# DNA-packaging protein from Hyphomicrobiales: working through antibody replacements one mutant at a time

The target is the DNA-packaging protein from Hyphomicrobiales, possibly one domain of it: MTNIVTIVEAKAHLNITDDADDALISSKVEAAEAFVGRWTLLPLASMATVPADLRQAVLMLTGHFYENREATLVGVSADEVPFGVWDLINPHREWSF

The starting antibody, heavy and light variable chains, each numbered sequentially: VH: EVQLVESGGGLVQPGGSLRLSCAASGFLFNFYSMNWVRQAPGKGLEWVSYIDPGGSEIYYADSVKGRFTISRDNAKNSLYLQMNSLRAEDTAVYYCARAKVFLVALYFHEALGYWGQGTLVTVSS VL: DIVMTQSPLSLPVTPGEPASISCRSSQSVVNDNGFNLLDWYLQKPGQSPQLLIYLASLRDSGVPDRFSGSGSGTDFTLKISRVEAEDVGVYYCMQSYDGSTFGQGTRLEIK

Co-folded model of the target and the binder:
């Protein structure tokens, strides 16, 4: 699957400079993109240009999943997601008007 | 804090109609699927109906299909159950339930994670 | 409709002892992704139901680790390793593979 957020962007967001966790970070980016895309009216992949606030939501959620990786190994509830992520997603449920 | 408050229950005669409401607060209502579940006095739980966040996917238990209509008003943070052609077997406490969404290995699962206190519907002549 | 059958229907338990509740579906509740669409709920006396276990084996947040779920396909089990007084209530399994169907419930009591 082609990620909307690259591994390079995610590592920059996390201040990570080595490659030791690349597979883990890629998996968290993929989970974050799937999560954000579930809540938008349009799939992220169908957008010609992913809006900056949705890109930021993916980065924030990737950081959340990475920093809490042991707590999220088995599964994560949407109710555990930082509220700031929801503020970034919510306008993109309304744009279909 | 997620809150769900049902209202509109009461006594109604067979063949009558009743409209239940569920007021939601403490979360983004338009992000979550909603359900009605009922429990006849002294009996077990019975799922009644489902509506997705946008209101486009709706399902009913066979026992209520054609008589009950689920709807939602996302602007008012409210879920509704219109009950027509009521029967004695519809007597129950009716619960409003919000989906709790889990992400597991890129798979999304919904379970009935949040429940209201219920509202009693009694269908009796 | 998928019928969910629980056993036993009544389960008296001595505090501190284990408990086991069985749930059987009339057909497989495994989806195309390999997940068992089977959840467990507890209804304590005078309360609304609460989620315990989702996807057959995963605990909801805040659920004590003495609760565990297992099984696959058509046969599922909820276990409580050491029953406590607050565990009293009626336990329900529910499938969400095709519509949603609850089992008839298992009433757990302290004897």
């Amino acid at each position: 699957m082609t990620n909307i957020v690259t591994i390079v962007e995610a590592k920059a967001h996390l201040n990570i400079t080595d490659d030791a966790d690349d597979a883990l970070i890629s998996s968290k980016v993929e989970a974050a993109e799937a999560f954000v895309g579930r809540w938008t009216l349009l799939p992220l992949a169908s957008m010609a240009t992913v809006p900056a606030d949705l890109r930021q939501a993916v980065l924030m959620l990737t950081g959340h999943f990475y920093e809490n990786r042991e707590a999220t190994l088995v599964g994560v509830s949407a109710d555990e997601v930082p509220f700031g992520v929801w503020d970034l997603i919510n306008p993109h449920r309304e744009w279909s008007f | 804090e997620v809150q769900l408050v049902e209202s509109g229950g009461g006594l109604v005669q067979p063949g009558g109609s009743l409209r239940l409401s569920c007021a939601a607060s403490g979360f983004l209502f338009n992000f979550y699927s909603m359900n009605w579940v009922r429990q006849a006095p002294g009996k077990g739980l019975e799922w009644v109906s489902y509506i997705d966040p946008g209101g486009s996917e709706i399902y009913y238990a066979d026992s209520v299909k054609g008589r009950f209509t689920i709807s939602r008003d996302n602007a008012k943070n409210s879920l509704y159950l219109q009950m027509n052609s009521l029967r004695a077997e519809d007597t129950a406490v009716y619960y409003c339930a919000r989906a709790k969404v889990f992400l597991v290995a890129l798979y999304f699962h919904e379970a009935l994670g949040y429940w209201g206190q219920g509202t009693l519907v009694t269908v009796s002549s | 409709d998928i019928v969910m059958t629980q056993s036993p229907l009544s389960l008296p338990v001595t505090p501190g002892e284990p408990a086991s509740i069985s749930c059987r579906s009339s057909q497989s509740v495994v989806n195309d992704n390999g997940f068992n669409l089977l959840d467990w709920y507890l209804q304590k006396p005078g309360q609304s139901p609460q989620l315990l276990i989702y996807l057959a084996s995963l605990r909801d947040s805040g659920v004590p680790d003495r609760f565990s779920g297992s099984g696959s396909g058509t046969d599922f089990t909820l276990k409580i390793s050491r029953v406590e007084a607050e565990d009293v209530g009626v336990y329900y399994c529910m499938q969400s593979y095709d519509g949603s169907t609850f089992g008839q419930g298992t009433r757990l009591e302290i004897k």

Every structure and every binding effect described here is a computed prediction; none of it has been measured.

## Heavy Phe102 to Glu, light Leu58 to Ile

Quick pass on heavy phenylalanine 102 to glutamic acid plus light leucine 58 to isoleucine: the pair is predicted to hurt binding, so the template stays as it was. In the template, heavy Phe102 sits in CDR-H3 against target Ser77, and light Leu58, in CDR-L2, rests on target Val74. The mutant's modelled pose is too uncertain to show what replaces those contacts. A likely factor is the negative charge of Glu102 where an aromatic ring used to sit, but the two replacements can't be separated.

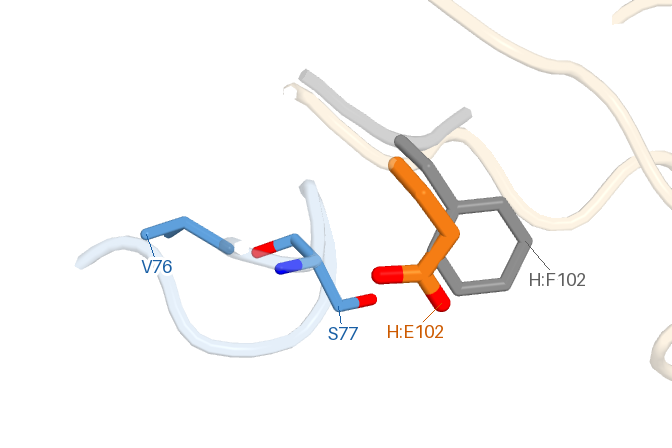
Heavy Phe102 (gray) replaced by Glu (orange), with target Val76 and Ser77 in blue. Here and below, any dashes link polar atoms that lie close in one sampled model; a bond that most other predictions lack is treated as absent in the text.

## Heavy Phe102 to Tyr, heavy Leu106 to Arg

With heavy phenylalanine 102 to tyrosine and heavy leucine 106 to arginine in place, predicted binding falls, and the template is kept. Both positions are in CDR-H3. Phe102 touches target Ser77, while Leu106 lies over target Glu30 and Ala31. No trustworthy contacts can be read for either new side chain. Tyrosine is a mild change, whereas arginine puts a long, charged chain where a compact nonpolar one sat beside alanine. That makes Arg106 the likelier problem, though this mutant alone can't prove it.

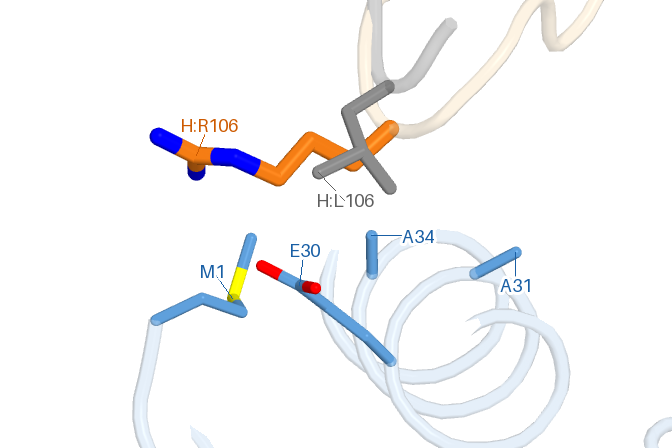
Heavy Leu106 replaced by Arg, with target Met1, Glu30, Ala31 and Ala34 drawn.

## Heavy Arg98 to Leu, heavy Leu103 to Phe

Heavy arginine 98 to leucine and heavy leucine 103 to phenylalanine together leave the antibody a far weaker binder by prediction, so neither is carried forward. Template Arg98, in CDR-H3, forms a salt bridge with target Asp79. Leu103, further along the loop, fits against target Ala31 and Phe35, and its backbone hydrogen-bonds to the backbone of Val76. The mutant's own interface can't be modelled with confidence. Leucine has no charge to offer Asp79, which plausibly accounts for part of the loss; the share due to Phe103 is unknown.

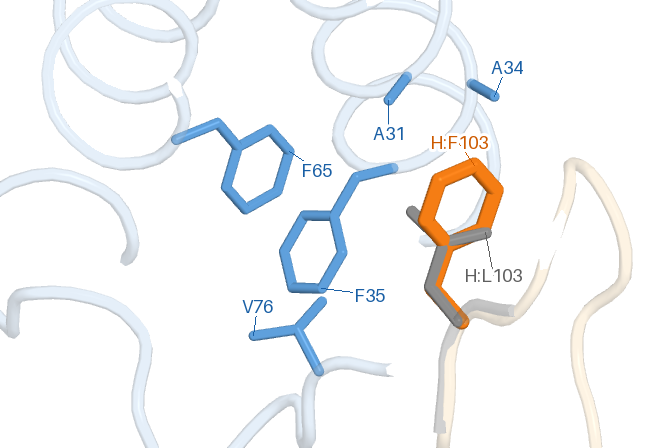
Heavy Leu103 replaced by Phe, laid onto the earlier design's pose, with target Ala31, Ala34, Phe35, Phe65 and Val76.

## Heavy Asn30 to Ser, heavy Phe31 to Lys

Quick pass on heavy asparagine 30 to serine plus heavy phenylalanine 31 to lysine: this seems to hurt binding badly, according to the prediction, and the template is unchanged. Both residues are in CDR-H1. The backbone of Asn30 hydrogen-bonds to target Arg93, and the Phe31 ring sits among target Trp39, Trp86, Ile89, Asn90 and Arg93. Where Lys31 ends up is unclear. It swaps an aromatic ring for a positive charge near Arg93, itself positive, which is a reasonable suspect. Ser30 may contribute too.

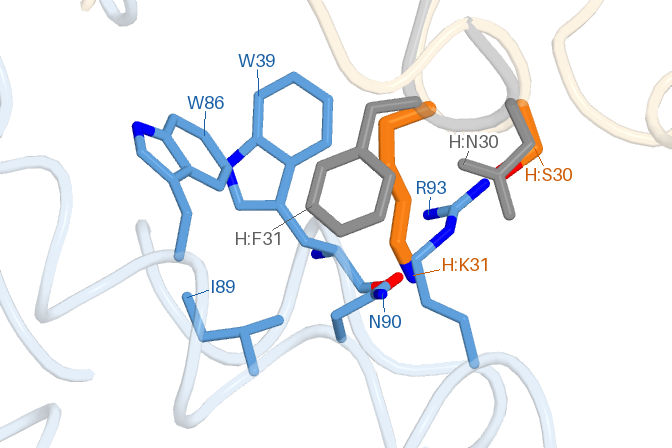
Heavy Asn30 to Ser and Phe31 to Lys, laid onto the earlier design's pose, with target Trp39, Trp86, Ile89, Asn90 and Arg93.

## Heavy Asn30 to Lys, heavy Leu103 to Ser

With heavy asparagine 30 to lysine and heavy leucine 103 to serine in place, predicted binding falls sharply; the template stands. Asn30 meets target Arg93 through its backbone, while Leu103 fills space beside target Ala31 and Phe35 and pairs backbone to backbone with Val76. The new arrangement is not predicted reliably. Serine is small and polar, so it probably gives up much of leucine's nonpolar contact. Lys30 changed at the same time, so the blame stays shared.

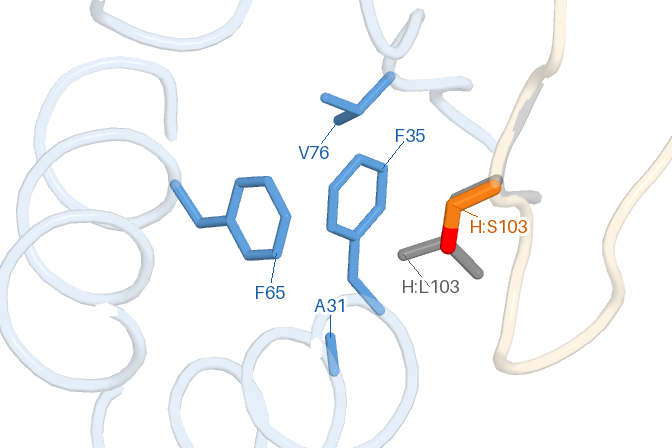
Heavy Leu103 replaced by Ser, with target Ala31, Phe35, Phe65 and Val76 shown.

## Heavy Phe31 to Leu, light Tyr54 to Phe

Heavy phenylalanine 31 to leucine with light tyrosine 54 to phenylalanine leaves the antibody a much weaker binder in the prediction, and the template is retained. Phe31 is the CDR-H1 ring surrounded by target Trp39, Trp86, Ile89, Asn90 and Arg93. Light Tyr54 is a framework residue with only a glancing contact to target Gly75. No dependable pose shows the new contacts. Leucine is nonpolar but lacks the flat aromatic ring, suggesting that greasiness alone isn't enough at 31. The light-chain replacement leaves some doubt.

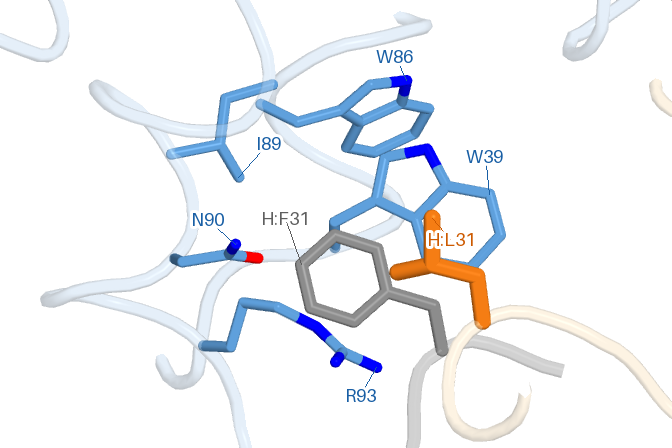
Heavy Phe31 replaced by Leu, with target Trp39, Trp86, Ile89, Asn90 and Arg93 drawn.

## Heavy Phe31 to Gln, heavy Tyr32 to Met

Quick pass on heavy phenylalanine 31 to glutamine plus heavy tyrosine 32 to methionine: the predicted effect is weaker binding, so the template carries on. These neighbors in CDR-H1 both touch target Trp39, and Phe31 also reaches Trp86, Ile89, Asn90 and Arg93. The model doesn't settle on a clear placement for the mutant. Both aromatic rings are gone at once, a plausible reason for the drop, but the result can't say which one matters more.

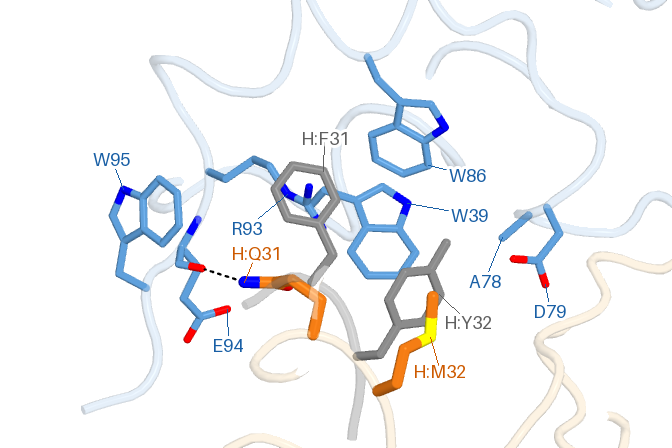
Heavy Phe31 to Gln and Tyr32 to Met, with target Trp39, Ala78, Asp79, Trp86, Arg93, Glu94 and Trp95.

## Heavy Phe102 to Leu, heavy Glu110 to Trp

With heavy phenylalanine 102 to leucine and heavy glutamic acid 110 to tryptophan in place, binding is predicted to drop a long way. The template is untouched. In CDR-H3, Phe102 contacts target Ser77, and Glu110 forms a salt bridge with target Arg38. The mutant gives no reliable picture of its contacts. Tryptophan is bulky and uncharged, so it can't keep that charge pair with Arg38; this probably costs binding, though Leu102 may add to the damage.

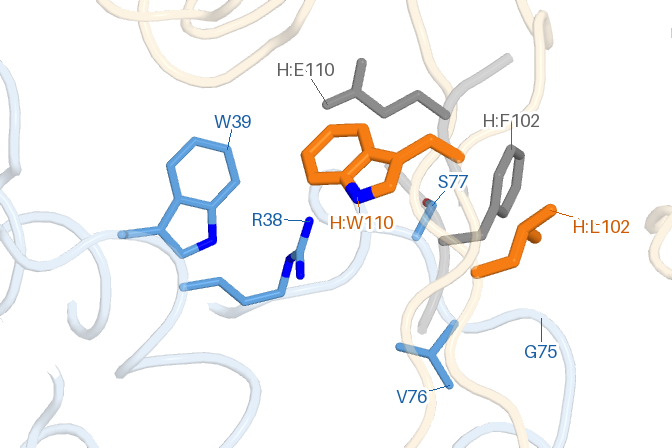
Heavy Phe102 to Leu and Glu110 to Trp, with target Arg38, Trp39, Gly75, Val76 and Ser77.

## Heavy Pro53 to Asp, heavy Leu106 to Val

Heavy proline 53 to aspartic acid and heavy leucine 106 to valine leave the antibody a stronger binder by prediction, and both become part of the template. Pro53, in CDR-H2, only grazes target Arg93; Asp53 forms a salt bridge with it. In CDR-H3, Leu106 contacts target Glu30 and Ala31, while Val106 keeps Glu30 and meets Ala34 instead. The new pairing of opposite charges is an attractive explanation, but this mutant doesn't isolate it from the valine.

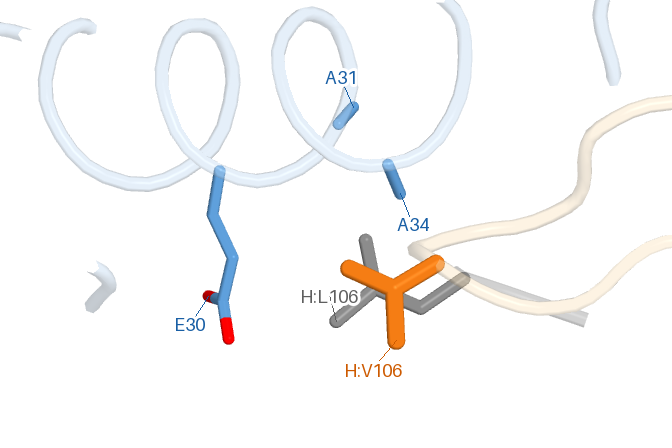
Heavy Leu106 replaced by Val, with target Glu30, Ala31 and Ala34 in view.

## Heavy Leu103 to Asn, light Leu58 to Tyr

Quick pass on heavy leucine 103 to asparagine plus light leucine 58 to tyrosine: the pair seems to hurt binding severely in the prediction. The template keeps both leucines. Leu103 now touches target Phe65 as well as Ala31 and Phe35, alongside its backbone pairing with Val76; light Leu58 rests on target Val74. The mutant's contacts can't be read with confidence. A polar asparagine is a poor match for those nonpolar neighbors, which likely matters, but Tyr58 was introduced at the same time.

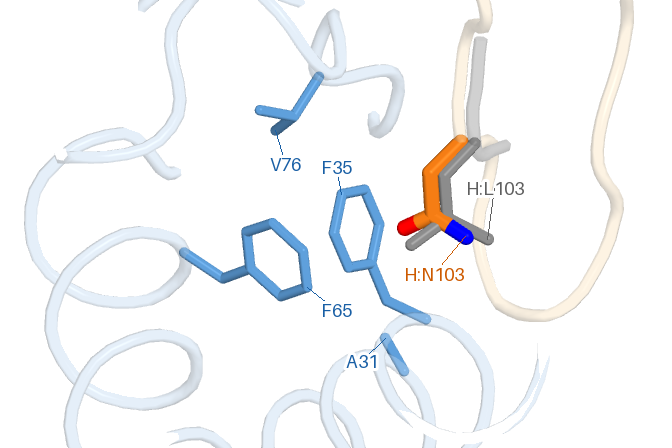
Heavy Leu103 replaced by Asn, with target Ala31, Phe35, Phe65 and Val76 drawn.

## Heavy Val106 to Leu

With heavy valine 106 to leucine in place, predicted binding stays about level, so the template keeps valine. Leu106 returns to target Glu30 and Ala31 in place of Glu30 and Ala34, and nearby heavy Leu103 loses its contact with Phe65. Both side chains are nonpolar and similar in size, which fits the small effect. Because this mutant still carries Asp53, it also suggests that the earlier gain from the 53 and 106 pair came mostly from Asp53.

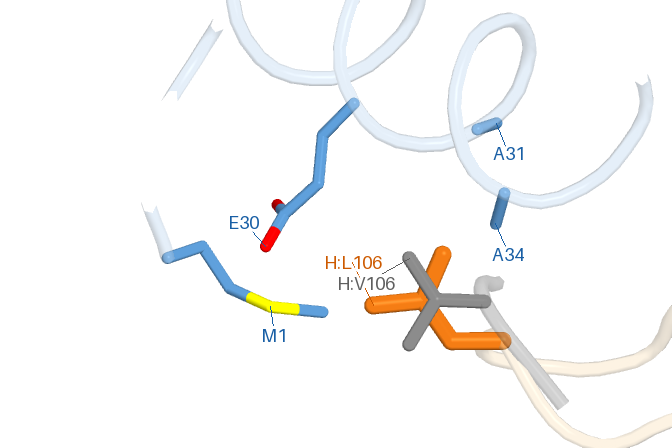
Heavy Val106 replaced by Leu, with target Met1, Glu30, Ala31 and Ala34.

## Heavy Tyr32 to Phe

Heavy tyrosine 32 to phenylalanine leaves the antibody a stronger binder by prediction, and Phe32 joins the template. This CDR-H1 residue rests on target Trp39 both before and after. The only chemical difference is the lost hydroxyl, and template Tyr32 shows no hydrogen bond to the target through it. The likely reading is that a purely nonpolar ring suits this spot better, although the contacts themselves barely explain the gain.

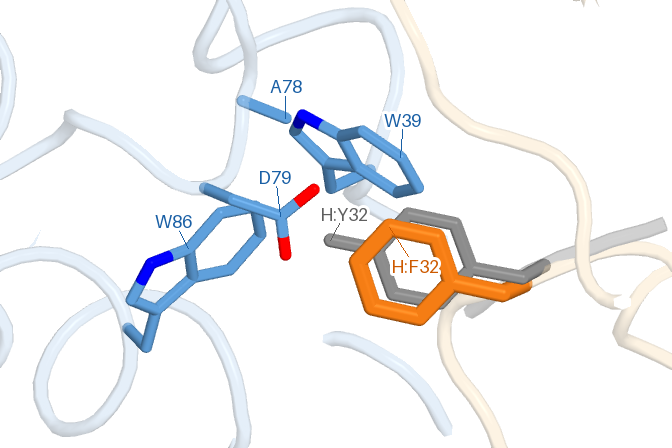
Heavy Tyr32 replaced by Phe, with target Trp39, Ala78, Asp79 and Trp86 shown.

## Heavy Asp53 to Ser, heavy Tyr114 to Arg

Quick pass on heavy aspartic acid 53 to serine plus heavy tyrosine 114 to arginine: predicted binding gets worse, and the template stays put. In CDR-H2, Ser53 merely brushes target Arg93, so the salt bridge from Asp53 is gone. In CDR-H3, Tyr114 had packed against and hydrogen-bonded to target Asp79; Arg114 forms a salt bridge there instead. Losing the charge pair at 53 fits the decline, but a cost from Arg114 can't be excluded.

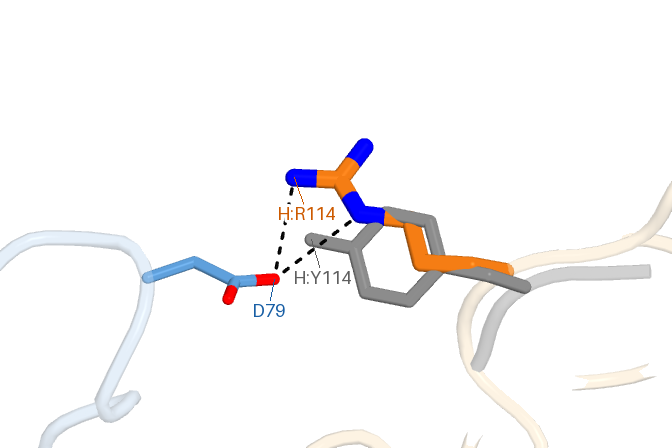
Heavy Tyr114 replaced by Arg, with target Asp79 drawn.

## Heavy Phe31 to Ser

With heavy phenylalanine 31 to serine in place, binding is predicted to fall, so the template keeps its ring. This time the replacement is alone and its pose is readable. Ser31 still touches target Trp39 and gains a hydrogen bond to Arg93, but contact with Trp86, Ile89 and Asn90 disappears. Around it, heavy Leu28 loses Trp86, and both the Asn30 backbone hydrogen bond and the Asp53 salt bridge to Arg93 vanish. Serine is probably too small to hold this area together.

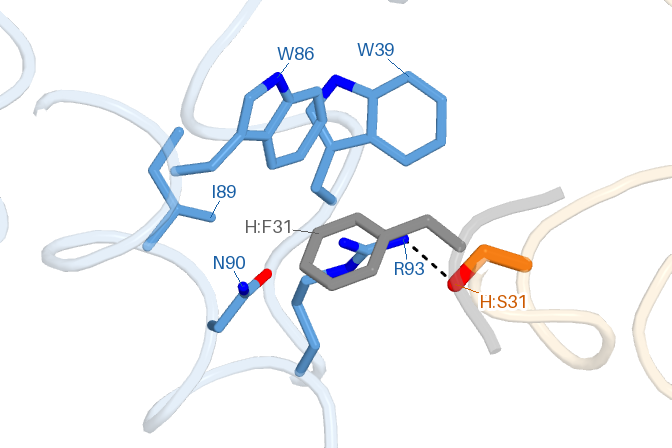
Heavy Phe31 replaced by Ser, with target Trp39, Trp86, Ile89, Asn90 and Arg93.

## Heavy Leu28 to Pro, heavy Gly54 to Leu

Heavy leucine 28 to proline and heavy glycine 54 to leucine leave the antibody a stronger binder by prediction, so both enter the template. Pro28, in CDR-H1, still rests on target Trp86, as Leu28 did. In CDR-H2, Gly54 has no lasting contact with the target, and Leu54 adds only a light touch to Arg93. The clearer gains are nearby: heavy Asn30 hydrogen-bonds to target Asn90, and heavy Phe32 reaches Ala78 and Trp86. Proline's rigidity may favor that loop arrangement, but the two replacements remain untested apart.

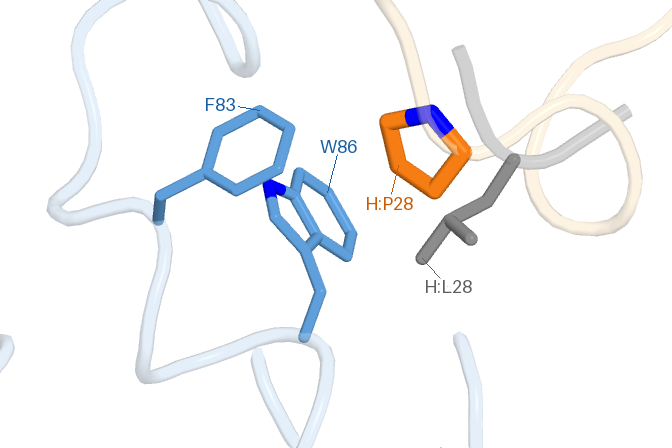
Heavy Leu28 replaced by Pro, with target Phe83 and Trp86 shown.

## Heavy Val106 to Arg

Quick pass on heavy valine 106 to arginine: it seems to hurt binding, again as a prediction, and valine stays in the template. Val106 packs against target Glu30 and Ala34. Arg106 has only a faint contact with Glu30 and forms no salt bridge despite the opposite charge, while heavy Leu103 loses Phe65. A long charged chain probably fits poorly where a compact nonpolar one was working. Tested alone, this supports the earlier suspicion about arginine here.

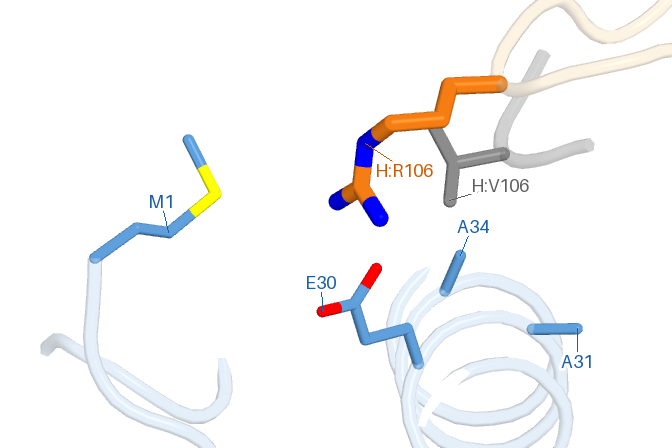
Heavy Val106 replaced by Arg, with target Met1, Glu30, Ala31 and Ala34 drawn.

## Heavy Arg98 to Leu

With heavy arginine 98 to leucine in place, predicted binding falls dramatically, and the template retains arginine. Arg98 makes the CDR-H3 salt bridge to target Asp79. The mutant's pose is too unsure to show what Leu98 does, but an uncharged side chain can't replace that pairing. As the only replacement, it shows that losing Arg98 is enough for a large predicted loss.

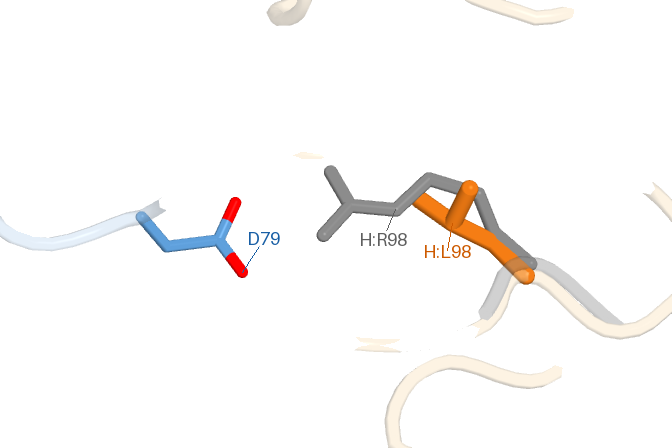
Heavy Arg98 replaced by Leu, laid onto the earlier design's pose, with target Asp79.

## Heavy Phe32 to Leu, heavy Leu103 to Phe

Heavy phenylalanine 32 to leucine and heavy leucine 103 to phenylalanine leave the antibody a weaker binder by prediction, and the template is unchanged. Leu32 loses the steady contacts Phe32 made with target Ala78 and Trp86. Phe103 keeps Ala31, Phe35, Phe65 and the backbone pairing with Val76. Elsewhere, light Tyr54 gains a hydrogen bond to the backbone of Val74, while heavy Val106 loses Glu30. The missing ring at 32 is the likelier cause, but Phe103 isn't cleared.

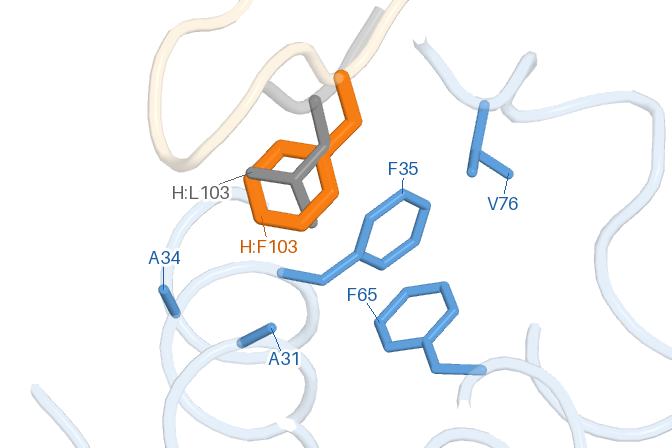
Heavy Leu103 replaced by Phe, with target Ala31, Ala34, Phe35, Phe65 and Val76.

## The overall best

The best design is the template carrying heavy Pro28, Phe32, Asp53, Leu54 and Val106, predicted to bind far more strongly than the starting antibody: VH: EVQLVESGGGLVQPGGSLRLSCAASGFPFNFFSMNWVRQAPGKGLEWVSYIDDLGSEIYYADSVKGRFTISRDNAKNSLYLQMNSLRAEDTAVYYCARAKVFLVAVYFHEALGYWGQGTLVTVSS VL: DIVMTQSPLSLPVTPGEPASISCRSSQSVVNDNGFNLLDWYLQKPGQSPQLLIYLASLRDSGVPDRFSGSGSGTDFTLKISRVEAEDVGVYYCMQSYDGSTFGQGTRLEIK

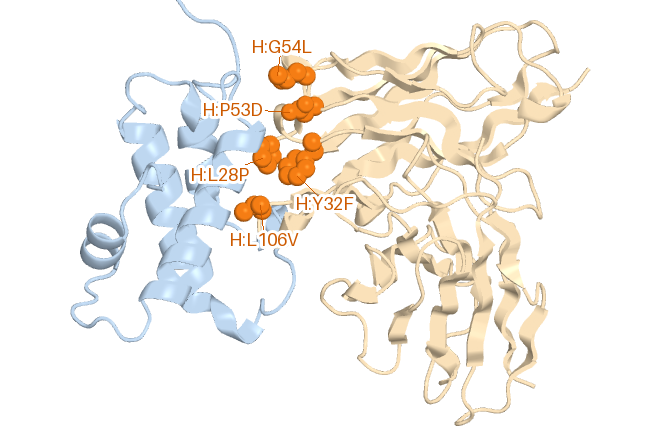
The whole final complex, target pale blue and antibody pale orange, with side chains that differ from the start as orange spheres.

## What this target wants from a binder

The predictions favor aromatic rings in CDR-H1. Keep phenylalanine at heavy 31, among target Trp39, Trp86, Ile89, Asn90 and Arg93: serine alone weakens predicted binding, and lysine, leucine and glutamine all sit in losing pairs. At heavy 32, phenylalanine beats tyrosine; methionine and leucine appear only in losing pairs.

Charges should match their partners. Arginine at heavy 98 faces target Asp79 and looks essential. An acid at heavy 53 suits target Arg93, and glutamic acid at heavy 110 suits Arg38, though its only replacement came with another.

In CDR-H3, keep a nonpolar side chain at heavy 103, near target Ala31, Phe35 and Phe65. Serine and asparagine appear in badly losing pairs, and phenylalanine remains unresolved. At heavy 106, valine and leucine are about equal, while arginine is best avoided. Phenylalanine at heavy 102 and leucine at light 58 are sensible defaults, but their alternatives were never tested alone. Proline at heavy 28 and leucine at heavy 54 are favored as a pair, with their separate contributions unknown.